Reading a minibinder's interface through its replacements

The target is an SCP2 sterol-binding domain-containing protein from a Deltaproteobacteria bacterium.

Target sequence: MPDAESIAIELYLRNQVAPRFAQIVGDAATRLEALQREVADLRAARGSIAWEIDGPGGGTWYLNIADGAMAVDTAPIEPPVMHVVQSLADWQRFAAGATTPGFLGGSNSGRAFGKTRIDRLKTIKGSVRFVITSLPDGGEWALVTRFGSGPFLAEPQTTVTLDAAVMRQMQSGEINPQLAFMQGQVKIAGDAGLAMQLGMALFL

Starting binder sequence: SKFLAALFVMLAMMPEEGRLKVFKFYRDNPQLLPPEVVYKFADLSIEVLEGSDADPEYIKEAIEALEGVKERYEELKKQ

Predicted starting complex, target first:
Amino acid sequence: MPDAESIAIELYLRNQVAPRFAQIVGDAATRLEALQREVADLRAARGSIAWEIDGPGGGTWYLNIADGAMAVDTAPIEPPVMHVVQSLADWQRFAAGATTPGFLGGSNSGRAFGKTRIDRLKTIKGSVRFVITSLPDGGEWALVTRFGSGPFLAEPQTTVTLDAAVMRQMQSGEINPQLAFMQGQVKIAGDAGLAMQLGMALFL
Amino acid sequence: SKFLAALFVMLAMMPEEGRLKVFKFYRDNPQLLPPEVVYKFADLSIEVLEGSDADPEYIKEAIEALEGVKERYEELKKQ
Repeated sequence: MPDAESIAIELYLRNQVAPRFAQIVGDAATRLEALQREVADLRAARGSIAWEIDGPGGGTWYLNIADGAMAVDTAPIEPPVMHVVQSLADWQRFAAGATTPGFLGGSNSGRAFGKTRIDRLKTIKGSVRFVITSLPDGGEWALVTRFGSGPFLAEPQTTVTLDAAVMRQMQSGEINPQLAFMQGQVKIAGDAGLAMQLGMALFL
Repeated sequence: SKFLAALFVMLAMMPEEGRLKVFKFYRDNPQLLPPEVVYKFADLSIEVLEGSDADPEYIKEAIEALEGVKERYEELKKQ
């Protein structure tokens, strides 16, 4: 007759170990379905983003999103959902930096320009200045984003200022939002409602 | 409020795992949110998540944490 240890081992294997494999397979299938939905969202995206670089050597380029692709062109396929304005000097720092926000072409989880995000951005009207401070060389870069159609104020309605170190902590998921705000590492000036609308639109 | 705006800007720049940590942090410590922010933070975040194309398991866990923010806050108010 099997002893108590032999029975306990068998019950553990049958009731704990074996069902775990089915759960792992099911979890993987769920992740696959989620990725398929994400790809469909990216392929359904349609819109234009204007990127204007001021000064000598500058110009305006349009990022035209359609049919799962982005083409860089000199004319938009629709009125731009977002119009970025930046000096050449700031663009050079922006392009070299590791702390660029994902919705501005930086590294993130890869959800930047899907249909859901573009459609949310289309509901925003106004202008926001972004300033990333405390770069490794002690400097900063800035840009202005314009949403909706003009006319726009000479000064942006809202300025969002972010410490570069805080940007890196956000990307790693290791941040204390209370402390970052209290220490002035994230600052909102002007129209806080517009900043909140933008944050909510880009939140996923 | 400027804090609420800053919070949403910060959340927009985080991966899902980091956002979930923030939601759970405030679930466990709702008293750290300004009183006028508690319900706005939770309810607006839930609204955004409900319209999201993110992983359904993440959305479920995040909404549970955010509902927990409100529940825990109400418990603390009664003390």

Every structure and binding outcome here is a computational prediction, not a measurement.

Rank the binder carrying F25K and A54V against the starting design: which binds more strongly? The variant is predicted to, and becomes the current lead. Loop residue A54 only grazes the target's R111, whereas the larger valine rests against target residues E38, D41 and R111. The binder's neighbouring D55 gains a salt bridge to R111, and K25, in helix 2, brushes the target's N176 and Q178. Better packing at the loop may explain the gain, though neither replacement is tested alone.

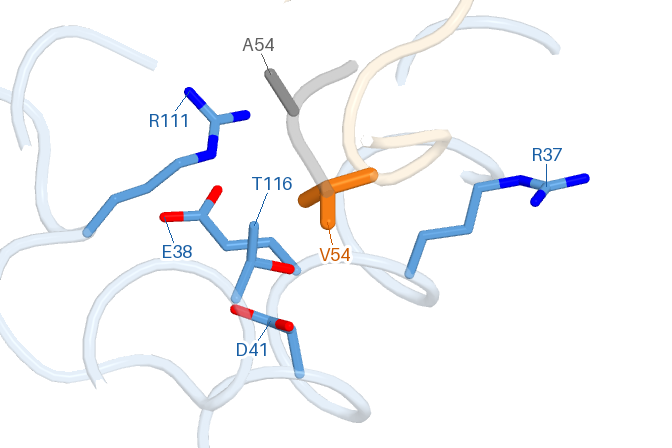
A54V, overlaid near target E38, D41 and R111, with the old side chain gray, the new one orange and target residues blue. Dashes in these pictures mark polar contacts in a single prediction; the description keeps to bonds found in a majority of the models.

Are L7T, A12Y and P15E together harmful or helpful? Very harmful, by prediction, so the current lead stays. In helix 1, the smaller, polar T7 loses leucine's contact with target P177. A12 fits against target G199, L202 and F203, while tyrosine keeps only G199, suggesting too little room for a ring. Loop residue E15 settles against target N108.

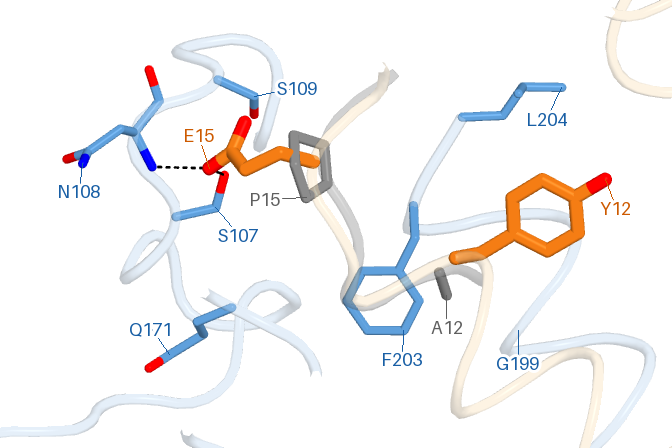
A12Y and P15E near target N108, G199 and F203.

Is the G18N, V22L variant worth synthesizing for tighter binding? Likely yes: it is predicted to bind better and becomes the current lead. Both sites lie in helix 2. Glycine makes no lasting contact, but asparagine hydrogen-bonds to the target backbone at M170 and Q171 and lies against G173. Leucine keeps valine's contact with target P177. The new hydrogen bonds plausibly help, though the replacements share the credit.

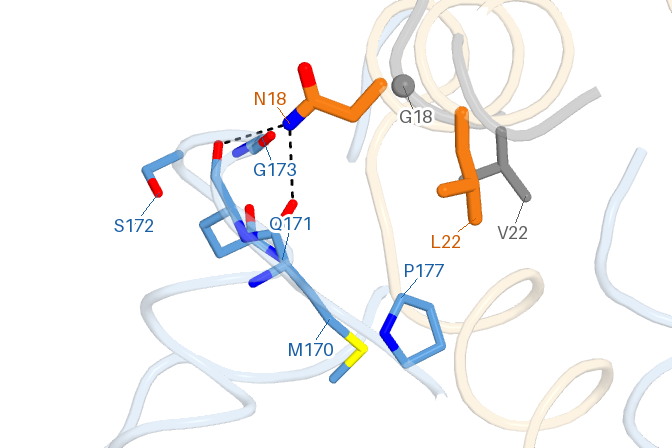
G18N and V22L near target M170, Q171, G173 and P177.

In which direction do E16L and P56E shift affinity? Neither; predicted affinity is about the same, and the current lead stays. In helix 2, L16 trades a salt bridge with target R111 for packing against it. In helix 4, E56 makes the opposite trade with target R37. The changes may cancel, or each may matter little.

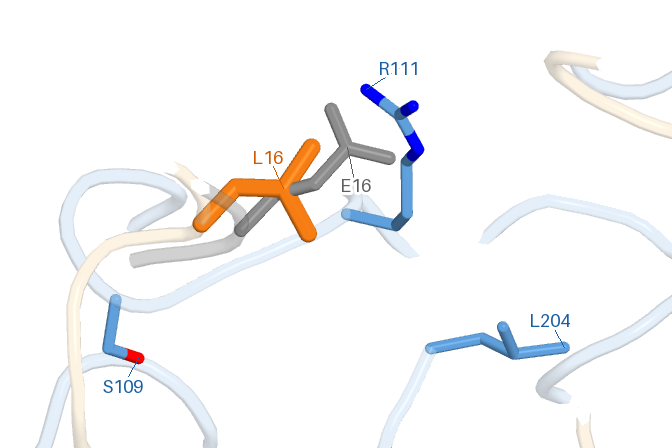
E16L near target S109, R111 and L204.

Which way do K2P, A12R and E17N push binding? Sharply downward in the prediction, so they are dropped. Proline loses K2's packing against target F181 and its hydrogen bond to the backbone of I188. Arginine loses A12's hydrophobic contacts, again suggesting that this site suits a small residue. Position 17 has no stable contact either way.

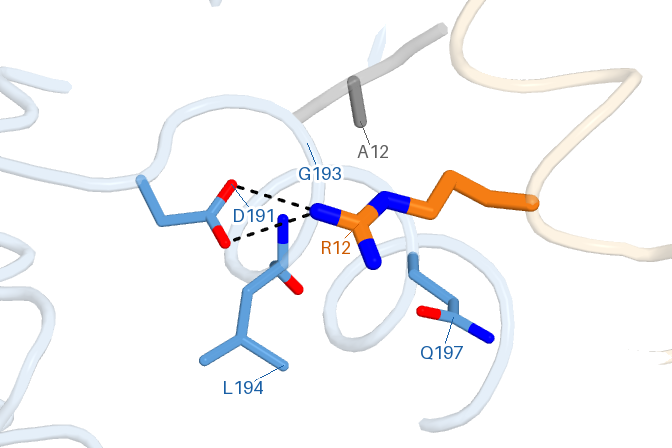
A12R, overlaid near target D191, G193, L194 and Q197.

For the E16Q, P34A variant, how does binding change? Hardly at all, by prediction, and the current lead stays. Q16 gives up the salt bridge to target R111 and only skims L204, while loop residue A34 loses proline's contact with target Q178. That salt bridge has now gone twice without a net cost, so it seems dispensable.

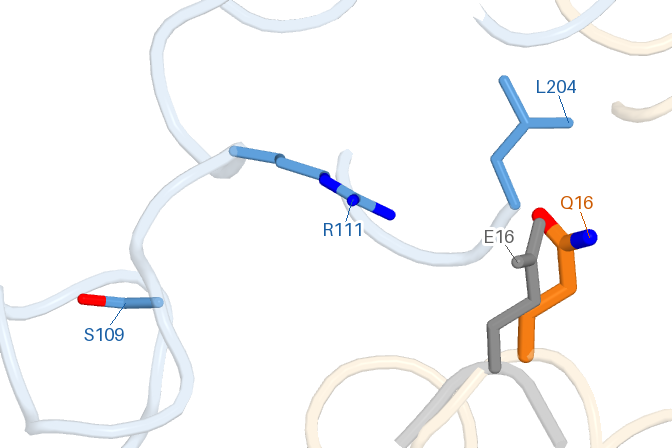
E16Q near target S109, R111 and L204.

Which binds more strongly, the L11Y, M13T variant or the current lead? The current lead, by a wide predicted margin, so it stays. Y11 still meets target F203, as leucine does. M13, however, reaches from helix 1 into a hydrophobic pocket of target F103, F130, L162, M167 and M170, and among these the short threonine touches only F103. Leaving that pocket underfilled is a likely cause.

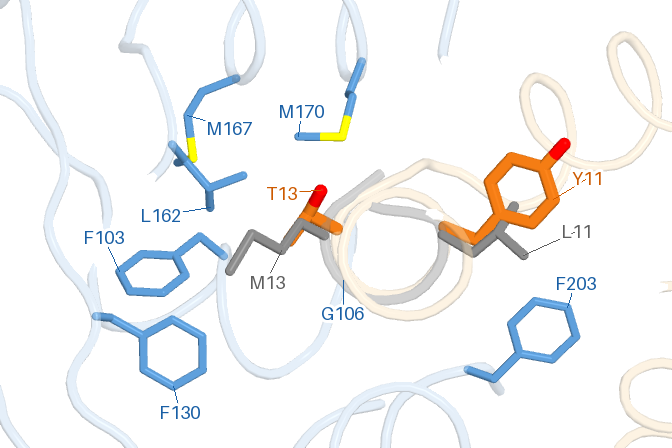
M13T and L11Y near target F103, F130, L162, M167, M170 and F203.

Do E16L, R19I and L49A harm or help the complex? They are predicted to help, and this variant becomes the current lead. L16 again packs against target R111. In helix 2, I19 gives up arginine's packing and hydrogen bond with target F203, but removes a positive charge near target R117. In helix 3, A49 withdraws from F203. Meanwhile, the backbones of binder A12 and M14 gain hydrogen bonds to R111. Less repulsion and a better-seated R111 may outweigh the losses; E16L brought no gain when paired with P56E.

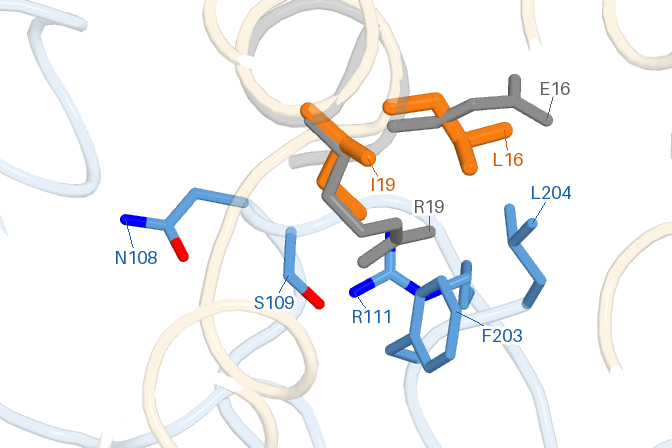
E16L and R19I near target R111, F203 and L204.

Would A6M, M14D and D53N be worth making together? No, predicted binding is far worse, with no reliable bound structure, so we can only reason from the unchanged current lead. There, A6 fits against target F181 and I188, and loop residue M14 covers target M170 and I175. Crowding the first site or charging the second could outweigh any relief from neutralizing D53 beside target D41.

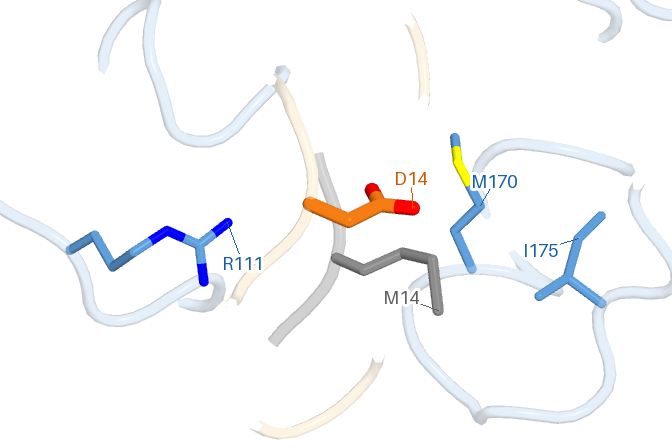
M14D on the earlier pose, near target R111, M170 and I175.

Where do you expect L44Y and A49R to move affinity? The prediction is far downward, without a dependable docking position, and both are discarded. In the current lead's helix 3, L44 rests on target M200 and A49 lightly touches target L204. A bulky ring and a long, charged side chain may fit poorly against this hydrophobic surface.

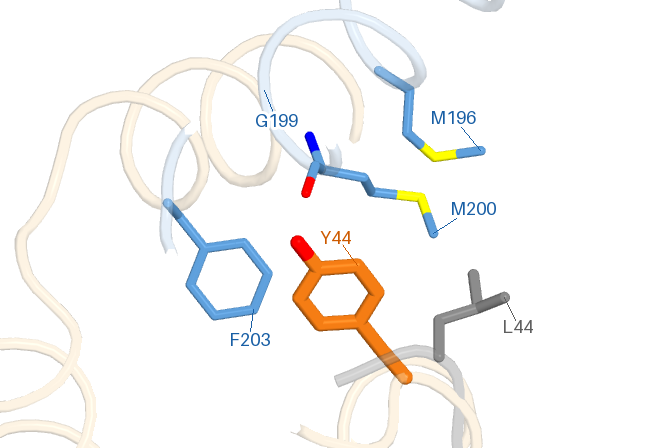
L44Y on the earlier pose, near target M196, M200 and F203.

In which direction do Y26F and P34I push binding? Steeply down, by prediction; the binder's placement becomes uncertain, and the current lead stays. Y26, in helix 2, hydrogen-bonds to target Q178, and phenylalanine lacks its hydroxyl. P34 only grazes Q178, and alanine was tolerated there, so the lost hydroxyl or isoleucine's branched bulk is more suspect than the loss of proline itself.

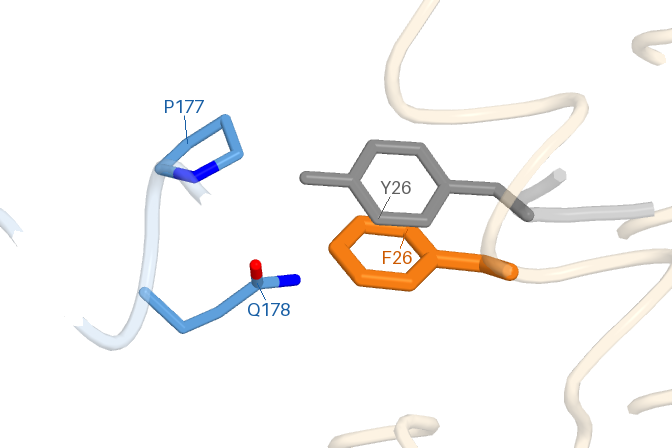
Y26F on the earlier pose, near target P177 and Q178.

What change in binding follows from P15V and L33V? A large predicted deterioration, with no trustworthy complex, so neither is kept. In the current lead, P15 lies against target Q171 and loop residue L33 just reaches target Q178. These modest contacts do not explain the loss, though proline may shape the loop following M13.

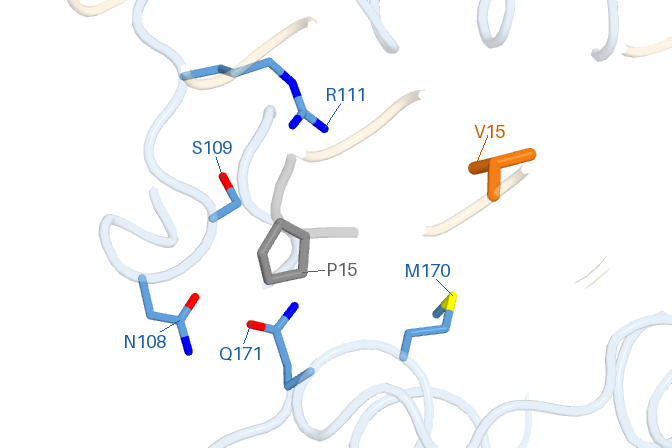
P15V on the earlier pose, near target N108, R111 and Q171.

How does the G51A, E57M variant rank against the current lead? They look equivalent in the prediction, so the current lead stays. In helix 3, A51 loses glycine's backbone hydrogen bond to target R120. In helix 4, M57 reaches target R31, where glutamate has no lasting contact. A new contact need not bring a net gain.

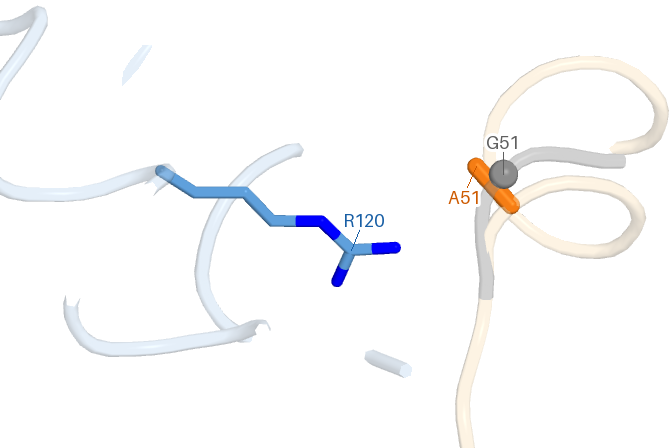
G51A beside target R120.

Are M13F, P15D and K21R helpful or harmful? They are predicted to be very harmful, leaving no credible binding arrangement, and are dropped. Phenylalanine is hydrophobic, but its rigid ring may not fit the pocket that flexible M13 occupies. D15 also removes the proline beside target Q171, while K21, in helix 2, only brushes target G173.

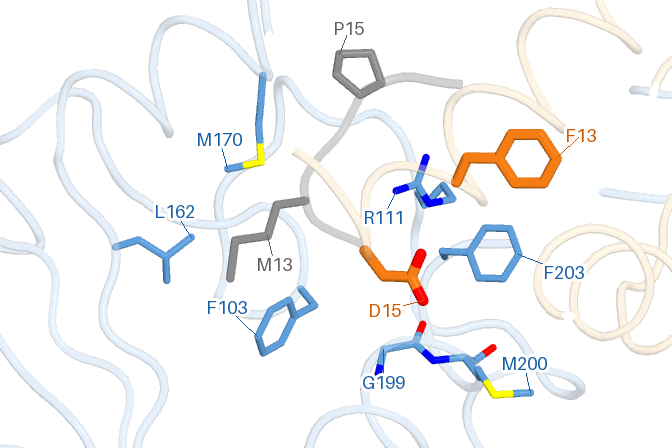
M13F and P15D on the earlier pose, near target F103, R111, L162 and M170.

Is the M10F, V48D variant worth synthesizing? No, it is expected to bind far worse and cannot be placed reliably, so the current lead stays. M10, in helix 1, nestles among target M170, I175, P177 and V186, where a ring may crowd. V48, in helix 3, covers target M200 and F203, where aspartate would probably bury a charge.

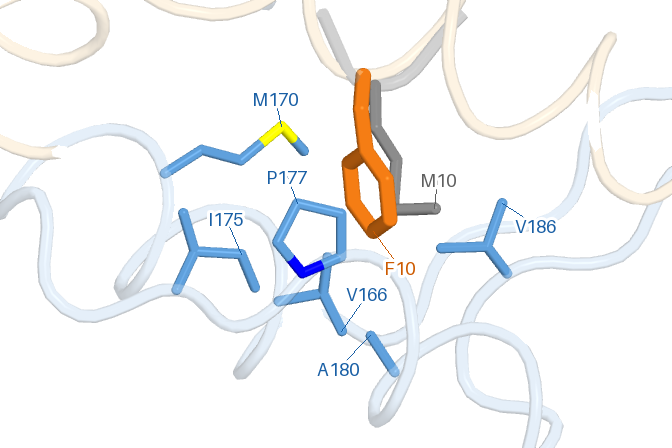
M10F near target M170, I175, P177 and V186.

Can you predict how I19L and D53K shift affinity? Strongly downward in the model, with no settled binding position, so both are discarded. Lysine might seem attractive, since the binder's D53 sits beside the like-charged target D41, and I19 only skims target R111 and F203. The contacts do not explain this result.

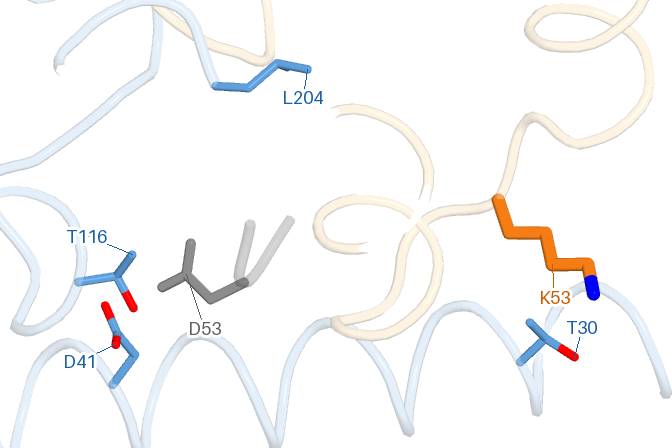
D53K on the earlier pose, near target T30, D41 and T116.

Where do V9L, M10Q and L11N push binding? Far downward, by prediction, with no convincing complex; the current lead stays. Along its helix 1, V9 meets target A195, M10 fills its hydrophobic niche, and L11 meets target F203. Polar amides at positions 10 and 11 probably shed water without finding compensating partners.

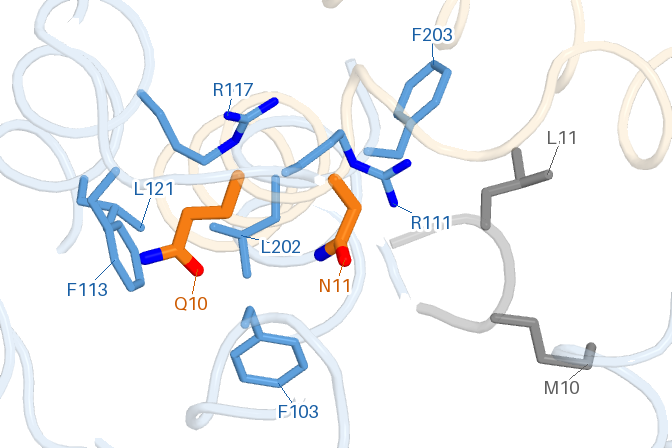
M10Q and L11N on the earlier pose, near target F103, L202 and F203.

For the L4M, A5V variant, which way does binding change? It deteriorates greatly in the prediction, again without a reliable placement, and the current lead stays. In helix 1, L4 rests on target M196, and A5 on target A192 and M196. Both replacements are hydrophobic, so shape may be the problem, or valine's weaker preference for helices.

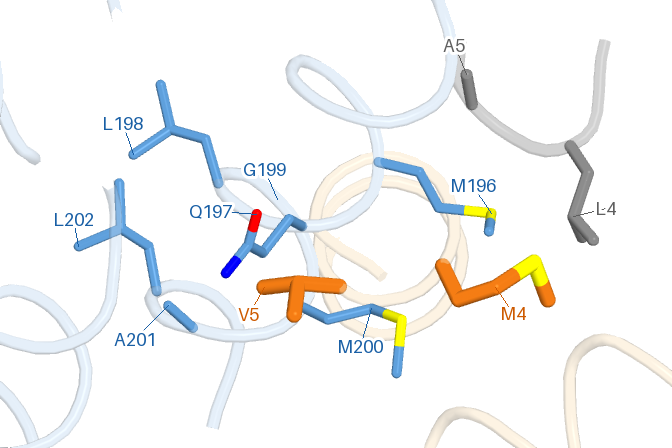
A5V and L4M on the earlier pose, near target M196, G199 and M200.

The best design overall carries E16L, G18N, R19I, V22L, F25K, L49A and A54V. It is predicted to bind far better than the start, with a confidently modelled interface.

Final binder sequence: SKFLAALFVMLAMMPLENILKLFKKYRDNPQLLPPEVVYKFADLSIEVAEGSDVDPEYIKEAIEALEGVKERYEELKKQ

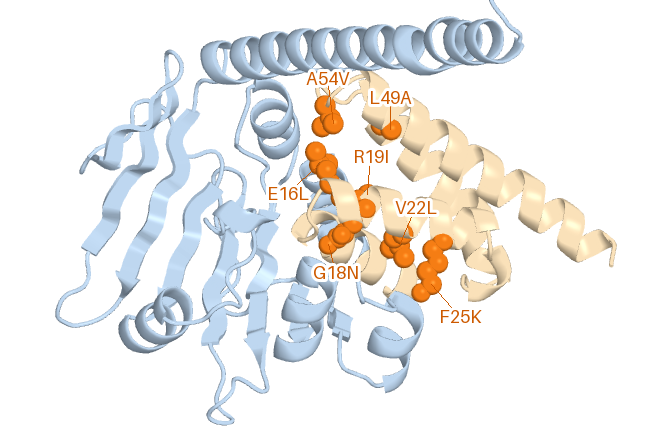
The final complex, with the target pale blue, the binder pale orange and side chains changed from the start as orange spheres.

What, then, does this target want? Every step changed several residues, so the preferences are inferences. The predictions favor a closely fitted, hydrophobic helix 1 on the binder: small alanines at 5, 6 and 12, flexible methionines at 10 and 13, and L4, L7, F8 and L11 covering the surrounding surface. M14 and P15 follow in the loop, while helix 3 supplies hydrophobic L44 and V48 against target M200 and F203.

Around that core, they favor hydrogen bonds from binder K2 to target I188, N18 to target M170 and Q171, and Y26 to target Q178, along with uncharged residues at binder positions 16 and 19 and valine at 54. They disfavor bulk at the alanine sites, rings or polar groups in place of the methionines, charge against hydrophobic patches, and replacing P15. Salt bridges and charge matching alone show no dependable predicted benefit.